# Fitting an antibody to a mixed polar and aromatic site on tRNA(adenine(34)) deaminase

This site on the Bacillota tRNA(adenine(34)) deaminase sets aromatic and aliphatic side chains beside carboxylates, amides and exposed backbone. An antibody covering such a surface must bury the nonpolar parts while replacing the hydrogen bonds that the polar parts made with water.

Target sequence: MNDQEFMGYAIEEAKKAEALGEVPIGAIIVYQGDIIASAFNLREKLQTTSSHAEMLAIDKANETMGSWRLEDCTLYVTLEPCPMCAGAILQSRIARVVYGANDPKAGCAGRYLTY

Starting antibody Fv: VH: QVQLVQSGAEVKKPGSSVKVSCKASGGESVVYRIGWVRQAPGQGLEWVGSVNLIYMIINYARKFQGRVTITADKSSNIAYMELTSLRFEDTAVYYCARREIGSILEGGRLKRTESVVWGQGTTVTVSS VL: QSALTQPPSASGSPGQSVTISCTGTYNDDDLLKNVSWYQQHAGKVPKLMIFELSKRPSGVPDRFSGSKSGNTASLTVSGLQAEDEADYYCSSFDKDEQVHVFGGGTKLTVL

Structure prediction before any mutation:
């Protein structure tokens, strides 16, 4: 499994957000080849500032791992994290972040960047 | 409580194929990933590949690429492993396994847990 | 040839401690970040004894412990008992290849 395939699954989460009228952002967290958390943007539905795909995925992974630390995890997210989510990523000690550099509306042929 | 039940033993000729099934059952949880591990007589454990039943992610060990096909029927929670162009050295017990990653509340704090559920094994014998 | 190397055998007397090593063949630091240990009695399915280098699943006695130093992970079995006689395998996830790997296994004999 490579970054492109995992990003494909984050894109599938983004489609769930789009179906609800949300900004189409999806995220997954991977630990040792397993997807341990998946989430999509829910800010409008939940009316909470922090209900971004990344934040929801991090919270789910924290619960699964029983820890605030995600040191051996990779986050895949369809769009570059905002400052809030970037802070949460740093604080969670996620080892690697891969995000889509392209606008989802323009297609998925873009490149993936890491922090 | 997830249980993994595998198909029965097989005797095959060199050059043929075998397809082993692994059915996950028990509880309400959907099995998310099934791994395949084999063990030849008197030998160690060897990774073959895996499938994620939610996202249909499939991974193969390099040694088996080109000869193994892993598939799954998500609606029935059955994973399959098919090995083609069988050789004598493919004689082995083939296991399916599921790693369960999680946490439990213990003493007011979440504690990281992990377990592996194994199928009973499927003996594949390759002989002429 | 496995990327993880184990001695083929180890032995100890009841009540003693035995340590089984698992060394990365190619000195890959990422390979030994998260090592698991499995116990397998003859004719039985493997059982997870240690995950994430040193953590024990529920029901595994604390006389089984894991550690890492440099390019070597170790399983230590203290207070040896007859039922500890089994094959032991280390395992990890190879992030570069996106596959799991097993060491060659160590047969532990209780004398």
């Amino acid at each position: 499994m490579n970054d492109q395939e995992f990003m494909g699954y984050a894109i599938e989460e983004a489609k769930k957000a789009e179906a609800l009228g949300e900004v189409p952002i999806g995220a997954i967290i991977v630990y040792q080849g397993d997807i341990i958390a998946s989430a999509f943007n829910l800010r409008e539905k939940l009316q909470t500032t922090s209900s971004h795909a990344e934040m929801l995925a991090i919270d789910k992974a924290n619960e699964t791992m029983g820890s605030w630390r995600l040191e051996d995890c990779t986050l895949y997210v369809t769009l570059e994290p905002c400052p809030m989510c970037a802070g949460a990523i740093l604080q969670s000690r996620i080892a690697r972040v891969v995000y889509g550099a392209n606008d989802p509306k323009a297609g998925c042929a873009g490149r993936y960047l890491t922090y | 409580q997830v249980q993994l039940v595998q198909s029965g033993a097989e005797v095959k000729k060199p050059g043929s194929s075998v397809k082993v099934s692994c059915k996950a059952s028990g509880g309400e949880s959907v099995v998310y990933r099934i791994g395949w591990v084999r063990q030849a007589p008197g030998q160690g454990l060897e990774w073959v590949g895996s499938v994620n039943l939610i996202y249909m992610i499939i991974n193969y060990a390099r040694k088996f690429q080109g000869r193994v096909t892993i598939t799954a029927d998500k609606s029935s929670n059955i994973a399959y492993m098919e090995l083609t162009s069988l050789r004598f050295e493919d004689t082995a017990v083939y296991y399916c396994a599921r790693r369960e990653i999680g946490s439990i509340l213990e003493g007011g704090r979440l504690k990281r847990t992990e377990s592996v559920v194994w199928g009973q094994g499927t003996t594949v014998t390759v002989s002429s | 040839q496995s990327a993880l190397t184990q001695p083929p055998s180890a032995s100890g007397s009841p009540g003693q401690s035995v340590t089984i090593s698992c060394t990365g063949t190619y000195n890959d630091d990422d390979l030994l970040k998260n090592v698991s240990w499995y116990q397998q009695h003859a004719g039985k399915v493997p059982k997870l004894m240690i995950f994430e280098l040193s953590k024990r699943p529920s029901g595994v006695p604390d006389r089984f412990s894991g550690s890492k130093s440099g390019n070597t992970a170790s399983l230590t079995v203290s207070g040896l008992q007859a039922e500890d006689e089994a094959d032991y395998y280390c395992s990890s996830f190879d992030k570069d290849e996106q596959v799991h790997v097993f060491g060659g296994g160590t047969k532990l004999t209780v004398l």

All structures and binding effects here were predicted by computation, not measured. Residues are numbered sequentially along each chain.

At the start, heavy-chain R33 and R99 formed salt bridges with target D34, on a strand. Heavy-chain Y55 and I57 lay against the helix bearing target Y9, while CDR-H3 reached across target residues E63 to G66. The light chain met target Y31, Q32, G33 and D72. Each trial altered the best design so far, called the parent.

## 1. Heavy-chain Y55D + light-chain E52W

Heavy-chain Y55D + light-chain E52W was predicted to be severely damaging. In the parent, Y55 in CDR-H2 rested against target Y9 and I35, and hydrogen-bonded to target S38 and, through its backbone, to Y9. E52 in CDR-L2 hydrogen-bonded to target Y31.

The variant could not be placed reliably. A carboxylate beside nonpolar groups or a bulky indole at a polar contact could each have been responsible.

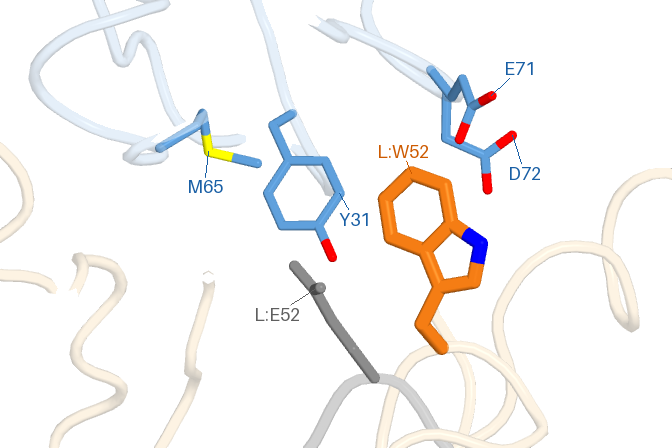
Light-chain E52W is shown with the old side chain in gray, the new one in orange, and target Y31, M65, E71 and D72 in blue. Throughout, dashed lines are the polar contacts of just the one model drawn; the text goes by what most predictions agree on, which may be fewer bonds.

## 2. Heavy-chain R99G

Heavy-chain R99G made the antibody less likely to bind, by the model. This CDR-H3 arginine had paired with target D34, packed against target Q32, and hydrogen-bonded to that glutamine's side chain and backbone. Glycine has no side chain to do these jobs and also loosens a loop, which may explain why no dependable binding geometry emerged.

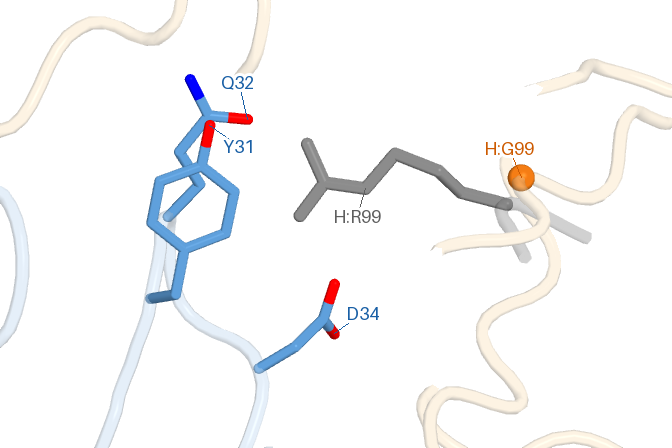
Heavy-chain R99G is shown beside target Y31, Q32 and D34.

## 3. Light-chain K95S

Light-chain K95S was predicted to be tolerated, with no clear gain. The CDR-L3 lysine had only grazed target D72, and serine made no lasting contact. Opposite charges that do not form a salt bridge may contribute little. The parent was kept.

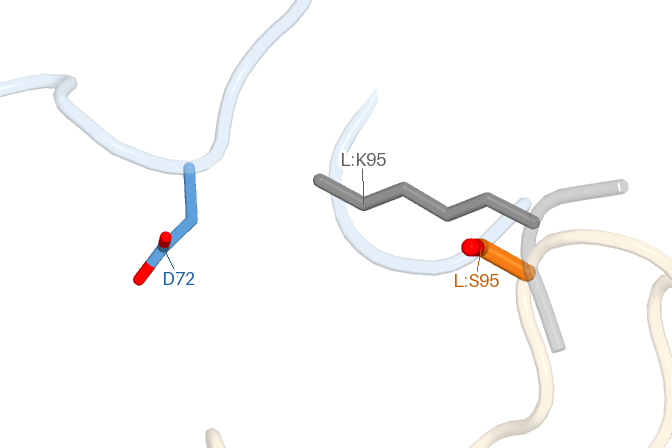
Light-chain K95S is shown near target D72.

## 4. Heavy-chain L110R + light-chain D30E + F93Y

Together, heavy-chain L110R + light-chain D30E + F93Y were predicted to be advantageous, and the variant became the parent. In CDR-H3, L110 had lain against target G66, whereas arginine also reached target E63. A positive charge plausibly suits that acidic neighbor, although no salt bridge appeared.

In CDR-L3, Y93 kept the packing against target Q32 but lost G33. Position 30 in CDR-L1 had no persistent contact before or after. Elsewhere, light-chain N34 gained a hydrogen bond to target Y31 as heavy-chain R112 lost its own, and heavy-chain R99 released the target Q32 backbone. No single substitution could be credited.

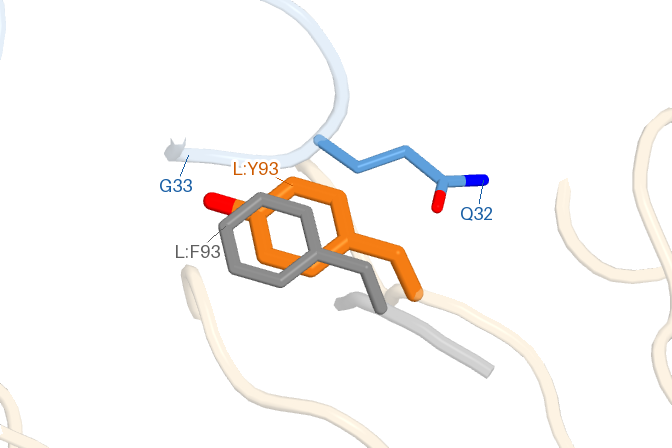
Light-chain F93Y is shown with target Q32 and G33.

## 5. Heavy-chain E106I

With heavy-chain E106I, the antibody was about as likely to bind as the parent, by the model. Neither side chain at this CDR-H3 position engaged the target consistently, which probably explains why exchanging a charge for hydrocarbon mattered so little. The substitution was not retained.

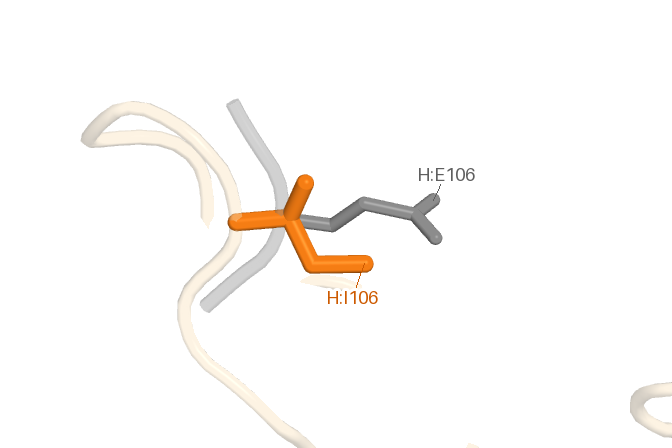
Heavy-chain E106I is shown with no target residue close enough to draw.

## 6. Heavy-chain Y32N + R99Y + S103V

Heavy-chain Y32N + R99Y + S103V was predicted to be damaging and was discarded. Position 32 in CDR-H1 made no stable contact in either form. Tyrosine at 99 kept none of arginine's interactions with target Q32 and D34. In CDR-H3, S103 had hydrogen-bonded to the backbone of target E63 and T64, whereas valine leaned on target G66.

Contacts also shifted elsewhere: heavy-chain V30 and I101 gained packing against target T64, while heavy-chain I57 lost target F6. The result agreed with the cost of removing R99 in trial 2, although the other substitutions may have contributed.

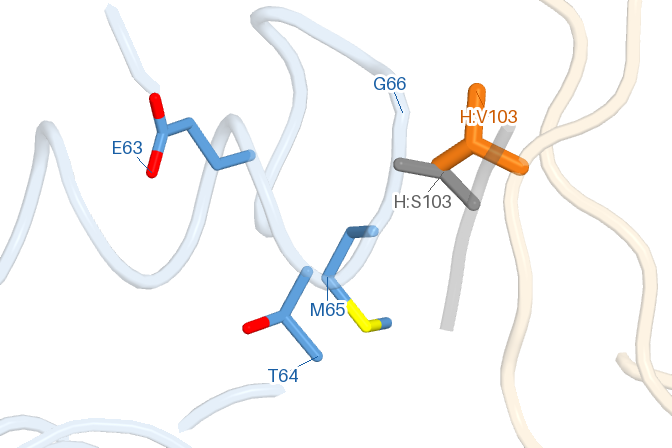
Heavy-chain S103V is shown beside target E63, T64, M65 and G66.

## 7. Heavy-chain R33H

Heavy-chain R33H left the antibody less likely to bind, by the model. The CDR-H1 arginine had packed and formed a salt bridge with target D34 while hydrogen-bonding to the target G33 backbone. The variant's placement was uncertain. Histidine is shorter and usually neutral, so it probably lacked both the reach and the charge.

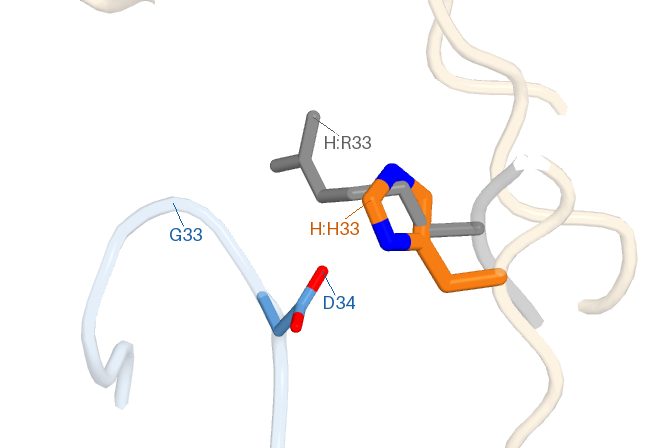
Heavy-chain R33H is shown with target G33 and D34.

## 8. Heavy-chain Y55I

Heavy-chain Y55I was predicted to be highly damaging. Tyrosine had spread its ring against target Y9 and I35, and with isoleucine no convincing complex formed. Hydrophobicity alone seemed insufficient, perhaps because a short, branched side chain cannot reproduce a flat aromatic face.

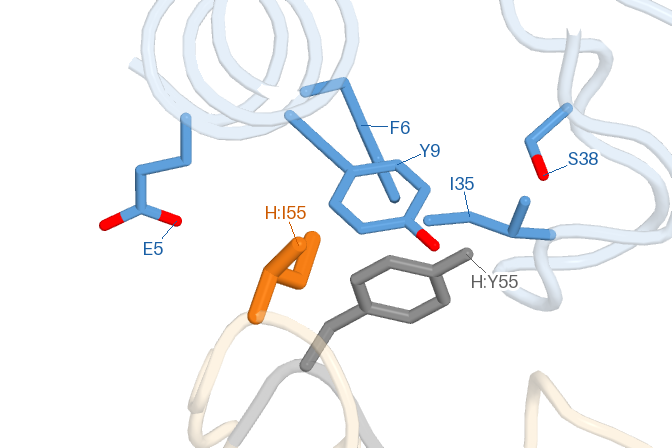
Heavy-chain Y55I is shown among target E5, F6, Y9, I35 and S38.

## 9. Heavy-chain Y55M

By the model, heavy-chain Y55M made the antibody far less likely to bind. Methionine is longer and more flexible than isoleucine, yet it gave no reliable replacement for the packing against target Y9 and I35. This strengthened the inference that tyrosine's shape, and possibly its hydroxyl, mattered.

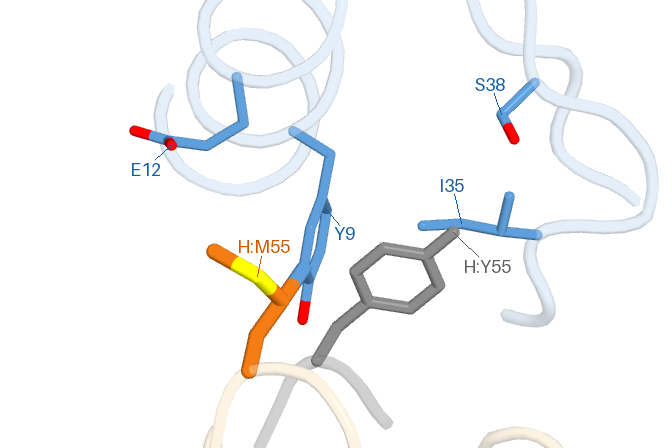
Heavy-chain Y55M is shown among target Y9, E12, I35 and S38.

## 10. Heavy-chain Y55W + R99N + R112I

The combination heavy-chain Y55W + R99N + R112I was predicted to be severely damaging. In the parent, Y55 met target Y9 and I35, R99 held target Q32 and D34, and R112 in CDR-H3 rested on target M65. The new contacts could not be assigned.

Tryptophan may have been too bulky, and asparagine cannot form a salt bridge. Because they changed together, the trial did not establish whether another aromatic residue could serve at 55.

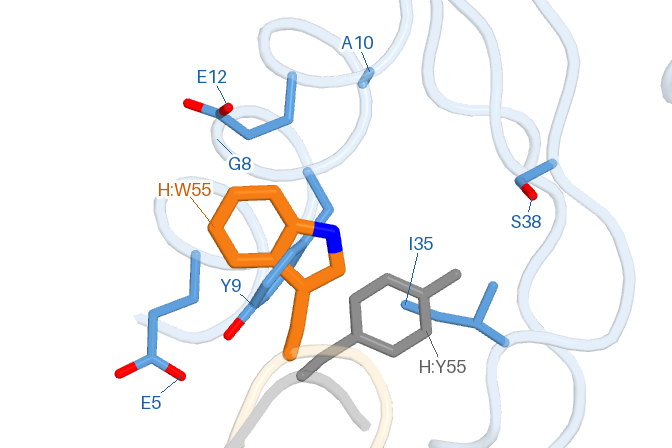
Heavy-chain Y55W is laid onto the parent's pose, near target residues including Y9, E12, I35 and S38.

## 11. Heavy-chain R99S + S103T + R112K

Heavy-chain R99S + S103T + R112K gave an antibody much less likely to bind, by the model, and the parent stayed. No trustworthy geometry showed whether threonine kept the hydrogen bonds to target E63 and T64, or lysine the packing against target M65. Those substitutions were conservative, so losing the R99 salt bridge to target D34 was a plausible cause, though not an isolated one.

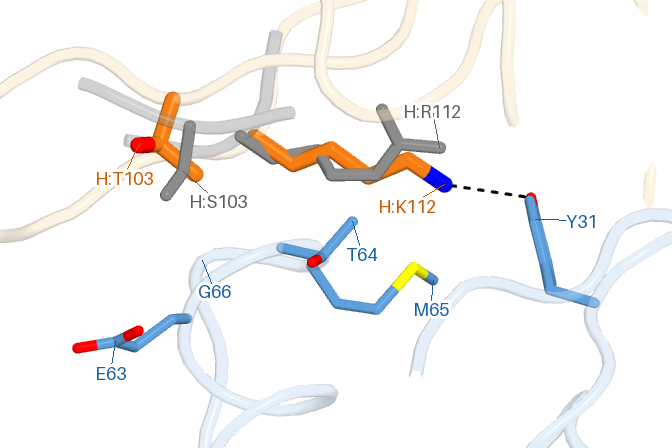
Heavy-chain S103T + R112K is shown with target Y31, E63, T64, M65 and G66.

## 12. Light-chain H100F

Light-chain H100F was predicted to be advantageous and was carried forward. Both histidine and phenylalanine at this CDR-L3 position only brushed target Q32, so direct contact did not explain the gain. However, heavy-chain R33 added a hydrogen bond to the target Q32 backbone and packing against G33, and heavy-chain V30 reached target I36. The less polar ring may have helped seat the neighboring loops.

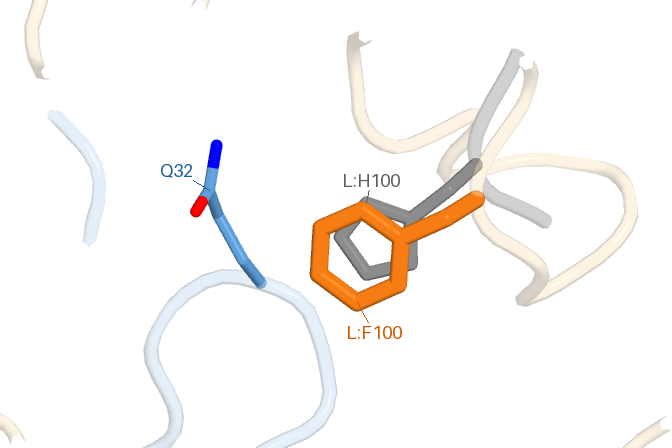
Light-chain H100F is shown beside target Q32.

## 13. Heavy-chain M56D + R112S

Heavy-chain M56D + R112S made the antibody more likely to bind, by the model, and both substitutions entered the parent. M56 in CDR-H2 had skimmed target Y9, whereas D56 hydrogen-bonded to it through the antibody backbone. R112 had packed against target M65, while serine only grazed M65 and G66.

Heavy-chain I101 gained contact with target T64, light-chain N34 with target D72, and light-chain Q98 with target M1. Heavy-chain Y55 and S103 lost hydrogen bonds to target S38 and T64, respectively, and heavy-chain I57 left target I35. The benefit may have come from this broader resettling and could not be assigned to either substitution.

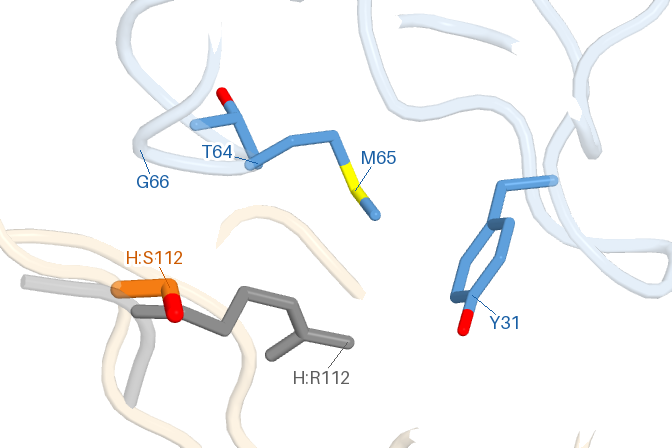
Heavy-chain R112S is shown with target Y31, T64, M65 and G66.

## 14. Heavy-chain D56E + I101P + light-chain F100V

Heavy-chain D56E + I101P + light-chain F100V was predicted to be strongly damaging. In the parent, D56 bonded to target Y9, I101 in CDR-H3 packed against target Y31 and T64, and F100 now lay against target Q32. The variant had no well-defined placement. Proline could have distorted the loop, valine removed an aromatic ring, and glutamate moved a charge outward, but their effects were not separable.

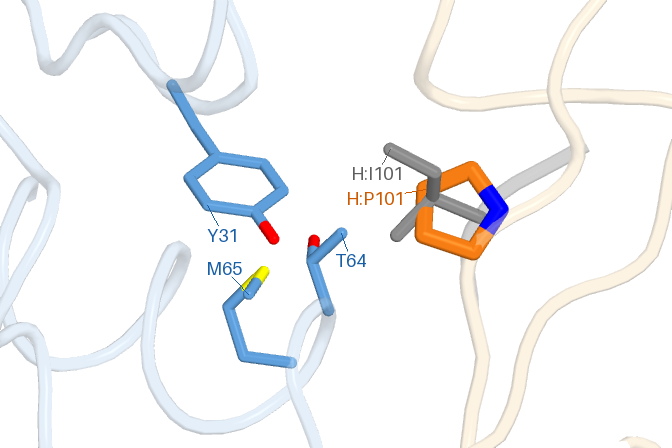
Heavy-chain I101P is shown beside target Y31, T64 and M65.

## What the target wants from a binder

The best design came from trial 13 and carried heavy-chain M56D + L110R + R112S with light-chain D30E + F93Y + H100F. By the model, it was far more likely to bind than the starting antibody, although its interface was predicted with only moderate confidence.

Final antibody Fv: VH: QVQLVQSGAEVKKPGSSVKVSCKASGGESVVYRIGWVRQAPGQGLEWVGSVNLIYDIINYARKFQGRVTITADKSSNIAYMELTSLRFEDTAVYYCARREIGSILEGGRRKSTESVVWGQGTTVTVSS VL: QSALTQPPSASGSPGQSVTISCTGTYNDDELLKNVSWYQQHAGKVPKLMIFELSKRPSGVPDRFSGSKSGNTASLTVSGLQAEDEADYYCSSYDKDEQVFVFGGGTKLTVL

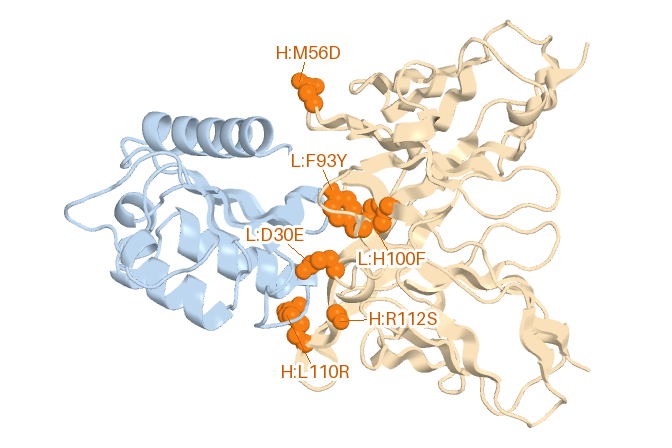
The final complex is shown with the target in pale blue, the antibody in pale orange, and side chains that differ from the start as orange spheres.

The predictions favored arginines at heavy-chain 33 and 99 to pair with target D34 and hydrogen-bond to the adjoining loop. They also favored tyrosine at heavy-chain 55, against target Y9 and I35, and phenylalanine over histidine at light-chain 100. Evidence was less direct for a nonpolar side chain at heavy-chain 101 and a small hydrogen-bond donor at 103, which changed only in combinations. The same caution applied to the retained heavy-chain D56, R110 and S112 and light-chain E30 and Y93.

The predictions argued against shortening or neutralizing either arginine at target D34, and against replacing heavy-chain Y55 with a nonaromatic side chain. Substitutions at light-chain 95 and heavy-chain 106 made little difference. The predicted gains came from keeping the central salt bridges and aromatic packing while adjusting the residues around them.